# Reading a nanobody interface on a DUF4367 protein, edit by edit

The target was a DUF4367 domain-containing protein from Bacillales, and the sequence used may represent just one domain of it. The site spanned a helical stretch, a set of beta strands and their neighbouring loops.

Target sequence: MRSHLLCIISALTLGLSTAPAYAAQEDKPQPLEEIYPQLGYKPVEEAVREFEEHTKEDLKLPTRLPPIPFTHIFGRFYEDKQYGINDGLSIEYINEDLGENHFNIDIRPLKNKIKLRNKGGQKIYRLQNGEEAIYIVDRNHTLLVFEKDHWQYMLGVSKRIADRVPPEMLVSIANSTILD

Starting nanobody (VHH): QVQLVESGGGLVQPGGSLRLSCVASGFDDDDYSPYSMGWFRQAPGKEREGLSRIFFSRGPATSYSDSVKGRFTISRDNAKNTVYLQMNSLKPEDTAVYYCARNEDFNIARWDYDYWGQGTQVTVSS

Computed backbone of the complex, before any changes:
């Protein structure tokens, strides 16, 4: 009989009534075909076309992807009509069944480039064209940031899959935007 | 230490309005930090319901559940690290504890968020 242990555990689990409610809820993806269009996402080819028409510059996308399975791809051109300084393109590679399998490509005109804060722990890699790429580990994601032509590119993955998408993989993907 | 704190709940008559606030602290975000914020509610005896969400790093974008679309508006004050939920045309069925939450995962289709506030009570009653 462990009634005394159960009573102590029950008293200590008073906070569990809030935490278990969050933890016990099923973590299932909403239908991607419903939520992404509501947020302005569309087929990648269409989003790229809109972005190129807006910027008047041709865009080179990576031809390589992380070696992990994806089920959906969406693109979104976003226009900063208020200030004109945050225009960009987002491409999301997503897995409906494996939520951590998410690869993001953010692209911005260099005039809108994001300045990187030096938080320590950044690593510099060299691309095949001799340009630098900056590897950043943030709270819950890793990024590779580089510039080519008129663009700043940011390649990002969840830290939960960083062991399967190491910085060398992101560099390989970045080089696929550069190769002839 | 990261924290989300809701405020602005209370008692309101049907047809009335409230504005909820969610103040975030300790996250130390950069302009490239991919995260989203959301509002949720839970009434007694019911499952938690996602209401609205807002993205930041990929241009602002918002979505709403069908139950609140057209009545509720999510917004952010960038200078104050605060996300709002403007609730109009309130109904008795809107009575619930309202939570703000933050998701630092790229997968925006999930409602399993990483950080949660303590909640604020909204009661819609005559």
């Amino acid at each position: 009989m462990r009634s005394h242990l159960l009573c102590i555990i029950s008293a200590l689990t008073l906070g569990l009534s809030t935490a278990p409610a969050y933890a016990a809820q099923e973590d299932k993806p909403q239908p991607l075909e419903e939520i992404y269009p509501q947020l302005g996402y569309k087929p990648v080819e269409e989003a790229v076309r809109e972005f190129e028409e807006h910027t008047k510059e041709d865009l080179k996308l990576p031809t390589r992807l992380p070696p992990i399975p994806f089920t959906h791809i969406f693109g979104r051109f976003y226009e900063d009509k208020q200030y004109g300084i945050n225009d960009g393109l987002s491409i999301e590679y997503i897995n409906e069944d494996l939520g951590e399998n998410h690869f993001n490509i953010d692209i911005r005109p260099l005039k809108n480039k994001i300045k990187l804060r030096n938080k320590g722990g950044q690593k510099i890699y060299r691309l095949q064209n001799g340009e630098e790429a900056i590897y950043i580990v943030d709270r819950n994601h890793t990024l590779l940031v580089f510039e080519k032509d008129h663009w700043q590119y940011m390649l990002g993955v969840s830290k939960r899959i960083a062991d399967r998408v190491p910085p060398e993989m992101l560099v390989s993907i970045a080089n696929s935007t550069i190769l002839d | 230490q990261v924290q989300l704190v809701e405020s602005g709940g209370g008692l309101v008559q049907p047809g009335g309005s409230l504005r909820l606030s969610c103040v975030a602290s300790g996250f130390d975000d950069d302009d490239y930090s991919p995260y989203s914020m959301g509002w949720f509610r839970q009434a007694p005896g019911k499952e938690r319901e996602g209401l609205s969400r807002i993205f930041f790093s990929r241009g602002p974008a918002t979505s709403y559940s069908d139950s609140v679309k057209g009545r509720f508006t999510i917004s952010r004050d960038n200078a104050k690290n605060t996300v709002y939920l403007q609730m109009n045309s309130l109904k008795p069925e809107d009575t619930a504890v309202y939570y703000c939450a933050r998701n630092e995962d790229f997968n925006i289709a999930r409602w399993d968020y990483d950080y949660w506030g303590q909640g604020t009570q909204v009661t819609v009653s005559s």

Every structure and effect on binding described here was computed, and none was measured. Residues are numbered sequentially along each chain, without an antibody numbering scheme. All edits were made to the nanobody, and each design was built on and compared with the best so far, the incumbent.

## The target's basic loops and the nanobody's CDRs

F27R + D31L was predicted to weaken binding greatly. The nanobody's Phe27 had made a backbone hydrogen bond to target Arg139, while its Asp31 rested against target Ile114. A new arginine might be repelled by this basic region, but the design could not be placed reliably, and neither edit could be singled out.

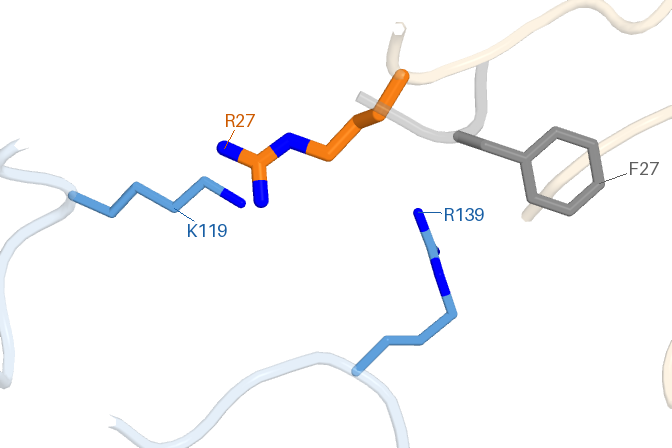
F27R near target Lys119 and Arg139, with the variant laid onto the earlier design's pose, the old side chain gray, the new one orange and target residues blue. Here and below, any dashes link polar atoms that lie close in one sampled model; the text follows the consensus of the predictions, so the two can differ.

D30S + F106W ranked worse than the incumbent. Serine gave up Asp30's salt bridges to target Arg117 and Lys119 for a hydrogen bond to target Asp138. Tryptophan kept Phe106's packing and added a hydrogen bond to target His141. The pose shifted, and the nanobody's Phe27 and Asp28 lost their backbone hydrogen bonds, suggesting a looser hold by CDR1.

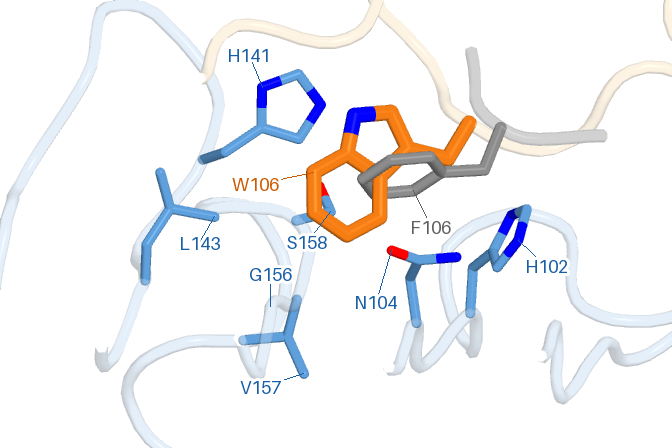
F106W among target His102, Asn104, His141, Gly156 and Val157.

With A61E + D105F, predicted affinity fell sharply. Ala61 had lain against target Leu39, and Asp105 had paired with target Arg160. Putting a charge beside leucine or replacing a salt bridge with a bulky ring could each be costly, but no trustworthy pose emerged to separate these explanations.

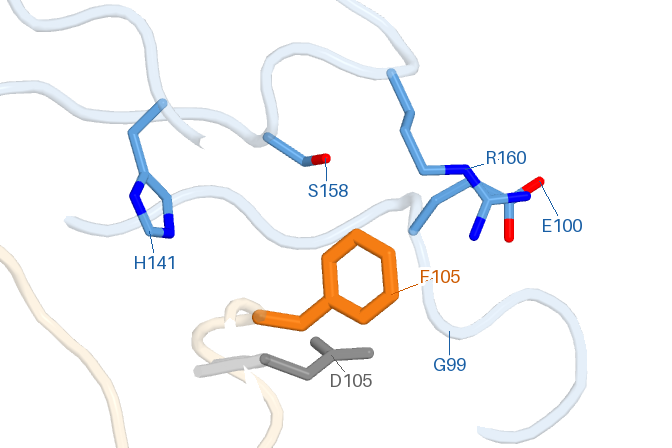
D105F near target His141, Ser158 and Arg160.

F106W alone left predicted binding about the same. Either ring packed against the target's His102, Asn104, His141, Gly156 and Val157. This pointed to D30S, by itself or in combination, as the liability in the earlier pair. The incumbent kept Phe106, since ties were not carried forward.

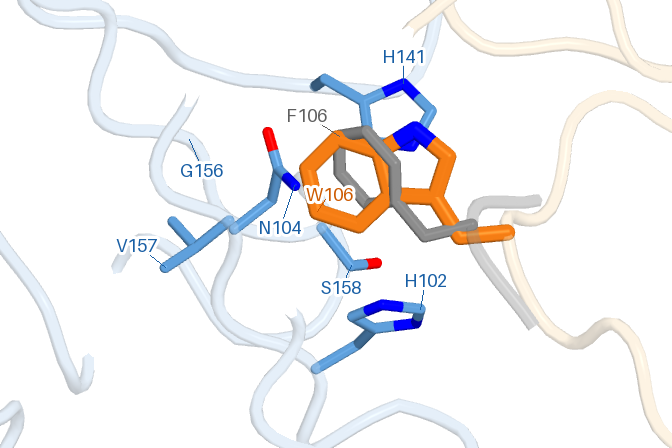
F106W beside target His102, Asn104 and His141.

E104D made little difference to the ranking. The pose moved and the shorter acid lost a hydrogen bond to target Asn140, but it still packed there and kept the salt bridge to target Arg139. That hydrogen bond appeared dispensable.

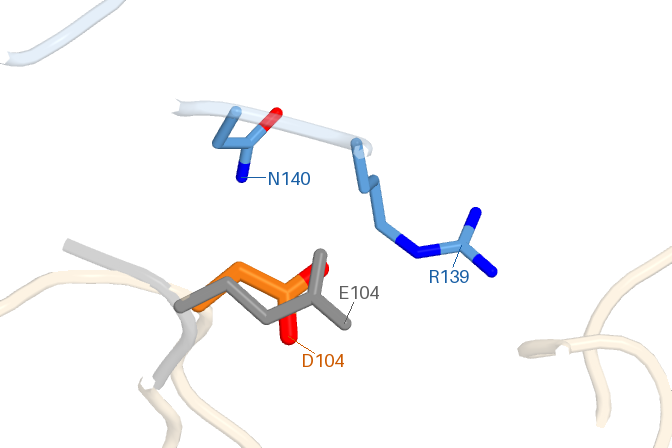
E104D with target Arg139 and Asn140.

D28S was predicted to impair binding. Asp28 had formed a salt bridge with target Arg117 and backbone hydrogen bonds to that residue and Lys119, whereas serine only grazed target Arg139. The nanobody's Phe27 also lost its backbone bond. The acid probably helped hold this part of CDR1 against the basic loop.

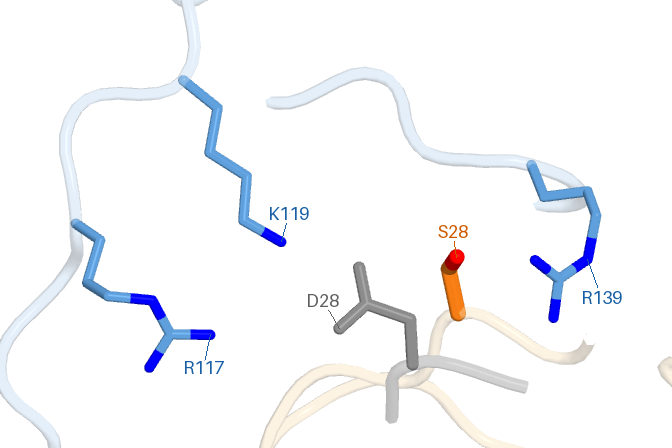
D28S with target Arg117, Lys119 and Arg139.

After D105Q, predicted affinity held roughly steady. Neutral glutamine exchanged the salt bridge to target Arg160 for glancing contacts. Losing that charge pair was therefore unlikely to be the whole explanation for A61E + D105F.

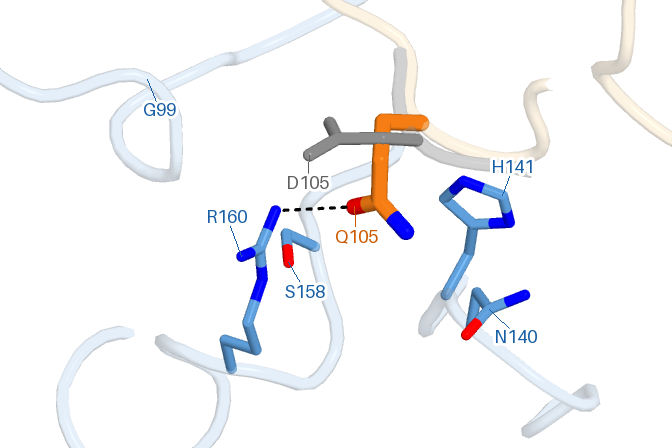
D105Q near target Asn140, His141, Ser158 and Arg160.

G26Y + N107Y ranked below the incumbent. Position 26 only brushed target Arg139, before and after. Tyr107 reached target Ile94 and Gly99 but lacked Asn107's backbone hydrogen bond to target His102, and CDR1 lost backbone bonds to target Arg117 and Arg139. The added packing apparently did not compensate, though either edit could have been responsible.

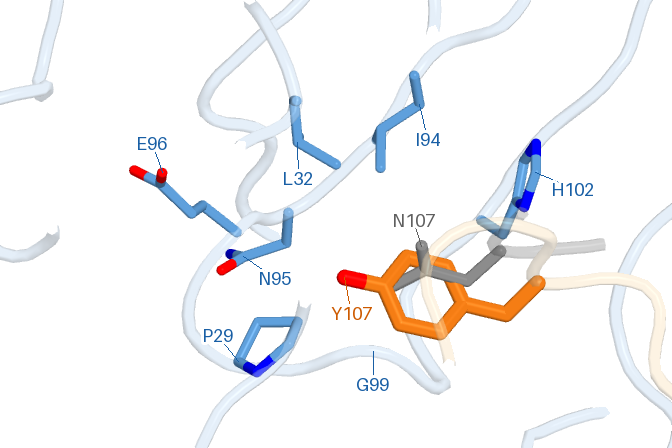
N107Y near target Ile94, Gly99 and His102.

D30E was predicted to neither strengthen nor weaken binding appreciably. Glutamate preserved the salt bridges to target Arg117 and Lys119 and no longer sat close to the like charge of target Asp138. Easing that apparent repulsion brought no clear benefit.

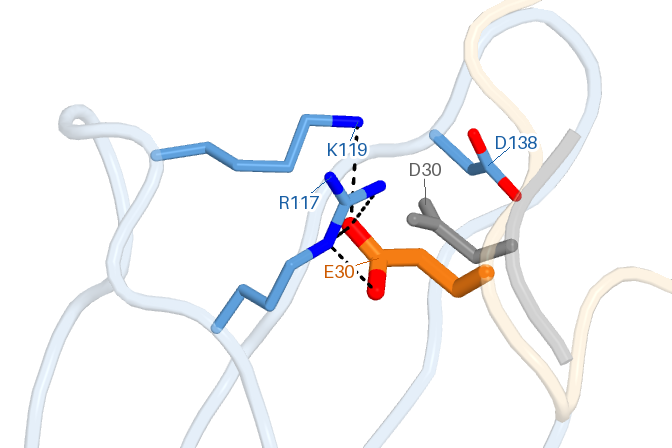
D30E with target Arg117, Lys119 and Asp138.

## CDR3 and the target's helical stretch

D112E ranked about level with the incumbent. Asp112 had pressed against another acid, target Asp27, while glutamate found no stable partner in a shifted pose. Removing the repulsion and losing the packing may have cancelled out. The starting sequence remained the incumbent.

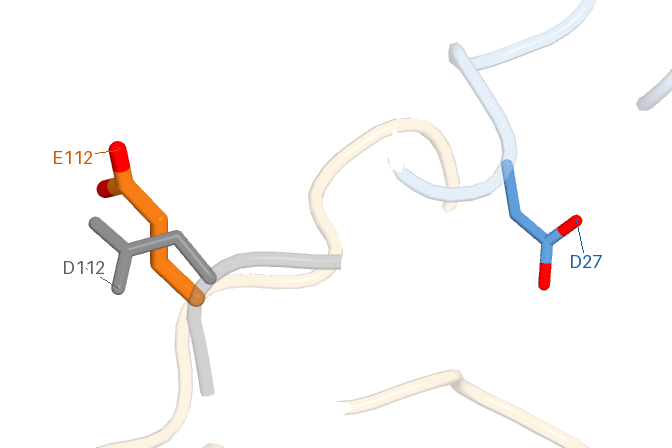
D112E beside target Asp27.

F106W + I108P was predicted to strengthen binding and became the incumbent. Ile108 had touched target Tyr36 and Leu39, and proline extended this contact to Ile35 on the same helix. As the pose shifted, Trp106 gave up much of the old ring's packing and took over from the nanobody's Asn107 in making a backbone hydrogen bond to target His102.

Because F106W alone had been neutral, proline was the likely contributor, although it may have needed the tryptophan. Its ring restricts the backbone and offers a compact nonpolar surface, plausibly a good match for this hydrophobic helix face.

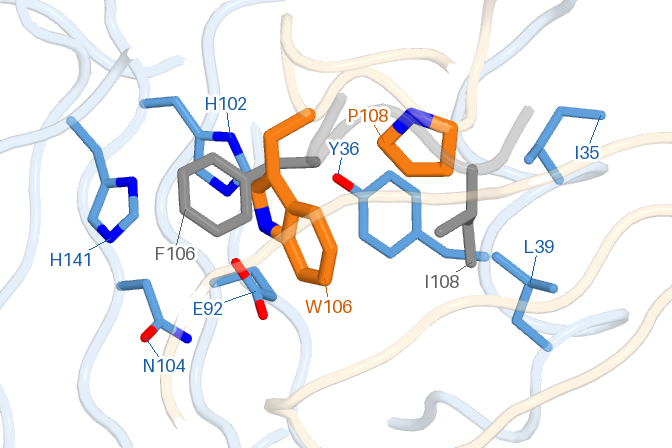
F106W + I108P with target Ile35, Tyr36, Leu39 and His102.

P108L lowered predicted affinity. Leucine kept contact with target Tyr36 and Leu39 and added a backbone hydrogen bond to the former, but traded target Ile35 for Tyr41. The nanobody's Trp106 regained packing on the strands while losing its backbone bond to target His102. With both leucine and isoleucine designs ranking below the proline design, loop shape seemed to matter more than hydrophobic bulk.

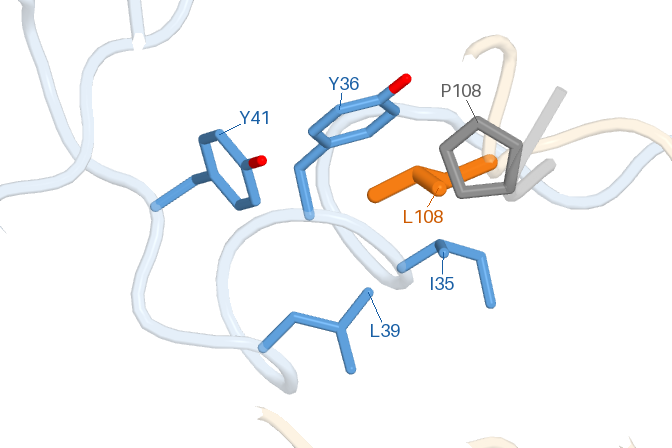
P108L against target Ile35, Tyr36, Leu39 and Tyr41.

## The strand face and its adjoining loops

Predicted affinity rose with P34R, which was carried forward. Pro34 had simply rested on target His141. In an adjusted pose, arginine kept that contact, lay along target Asn104 and formed salt bridges with target Glu92 and Asp106. Its length and positive tip probably suited these strand acids, which proline had no means of pairing with.

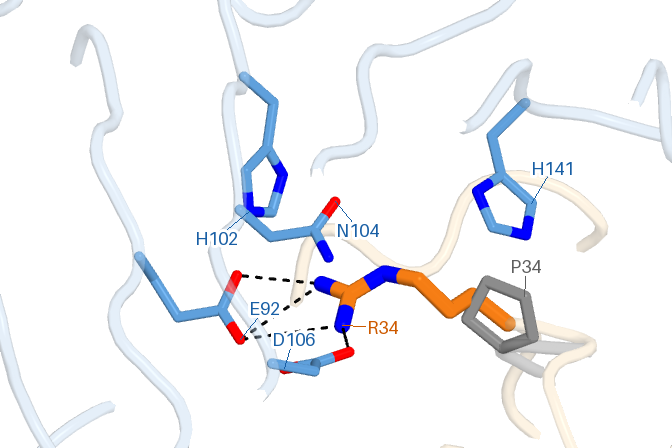
P34R with target Glu92, Asn104, Asp106 and His141.

R58T was predicted to improve binding and gave the next incumbent. Arg58 had packed against the target's Asp106, Arg108, Ile114 and Met154, bringing two arginines close together. Threonine instead hydrogen bonded to target Asp106, nestled against target Gly88 and made a backbone hydrogen bond to target Arg76. The small polar side chain likely relieved repulsion while still engaging the acid.

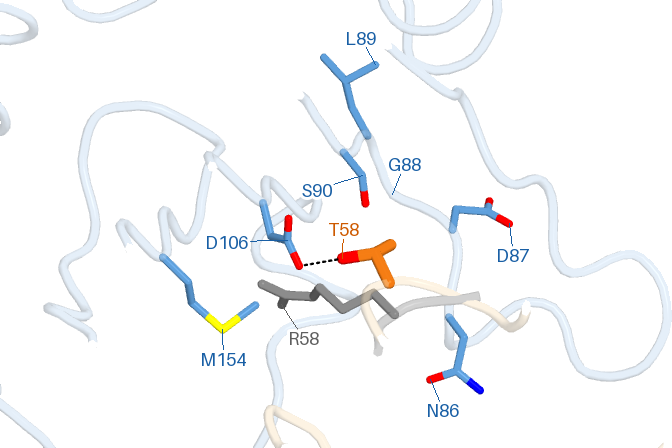
R58T near target Gly88, Asp106 and Met154.

D30P left the ranking essentially unchanged, so Asp30 stayed. Proline packed against target Arg117 but gave up the salt bridges to it and to Lys119. The nanobody's Asp28 lost a backbone bond, while its Tyr32 gained one to target His141. An acid at position 30 was evidently optional in this setting, so lost charge alone was a doubtful explanation for the earlier D30S pair.

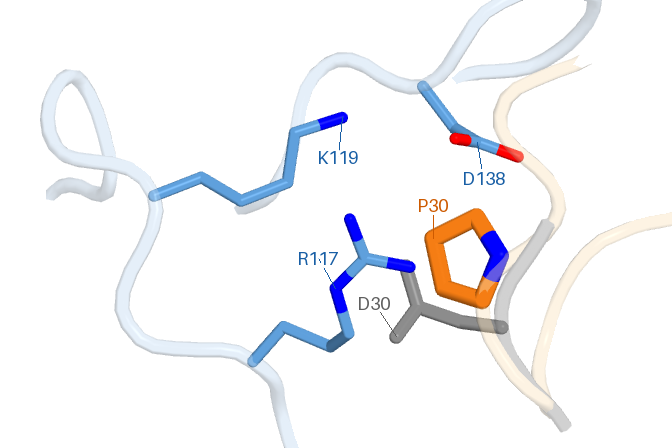
D30P with target Arg117, Lys119 and Asp138.

R34N + S57N was predicted to weaken binding. Ser57 had scarcely met the target, whereas Asn57 hydrogen bonded to target Tyr41, Ser90 and Glu92. Asn34 stayed on target His141 but lost arginine's salt bridges to target Glu92 and Asp106. The neutral hydrogen bonds seemingly could not replace those charge pairs, although neither edit was tested alone.

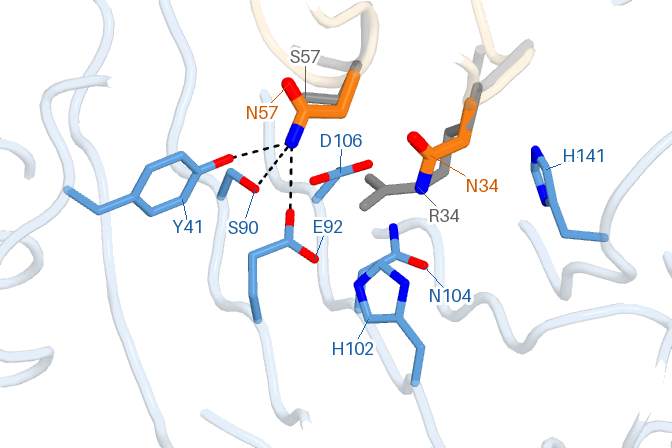
R34N + S57N with target Tyr41, Ser90, Glu92, Asp106 and His141.

## The interface as a whole

The best design carried P34R + R58T + F106W + I108P. It ranked far better than the start, and its interface was predicted with confidence.

Final sequence: QVQLVESGGGLVQPGGSLRLSCVASGFDDDDYSRYSMGWFRQAPGKEREGLSRIFFSTGPATSYSDSVKGRFTISRDNAKNTVYLQMNSLKPEDTAVYYCARNEDWNPARWDYDYWGQGTQVTVSS

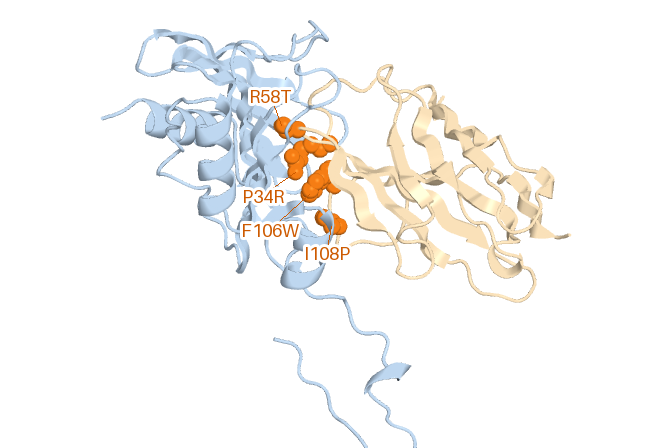
The whole final complex, with the target pale blue, the nanobody pale orange and the side chains that differ from the start as orange spheres.

On the strands, the predictions favored a long, positive side chain at nanobody position 34 to meet target Glu92 and Asp106, together with a small polar residue at 58. On the helix, they favored proline at nanobody position 108 against target Ile35, Tyr36 and Leu39, accompanied by an aromatic ring at 106 beside target His102. At the basic loop, they favored keeping the nanobody's Asp28 paired with target Arg117. Nanobody positions 30, 104, 105 and 112 accepted some substitutions without predicted gain.

The choices to avoid in the nanobody were serine at 28, leucine at 108 and, with Arg34 present, arginine at 58. Serine at 30, asparagines at 34 and 57, and tyrosines at 26 and 107 were disfavored within the pairs tested. The strongest predicted penalties came from F27R + D31L and A61E + D105F, both of which swapped charged and nonpolar character at existing contacts.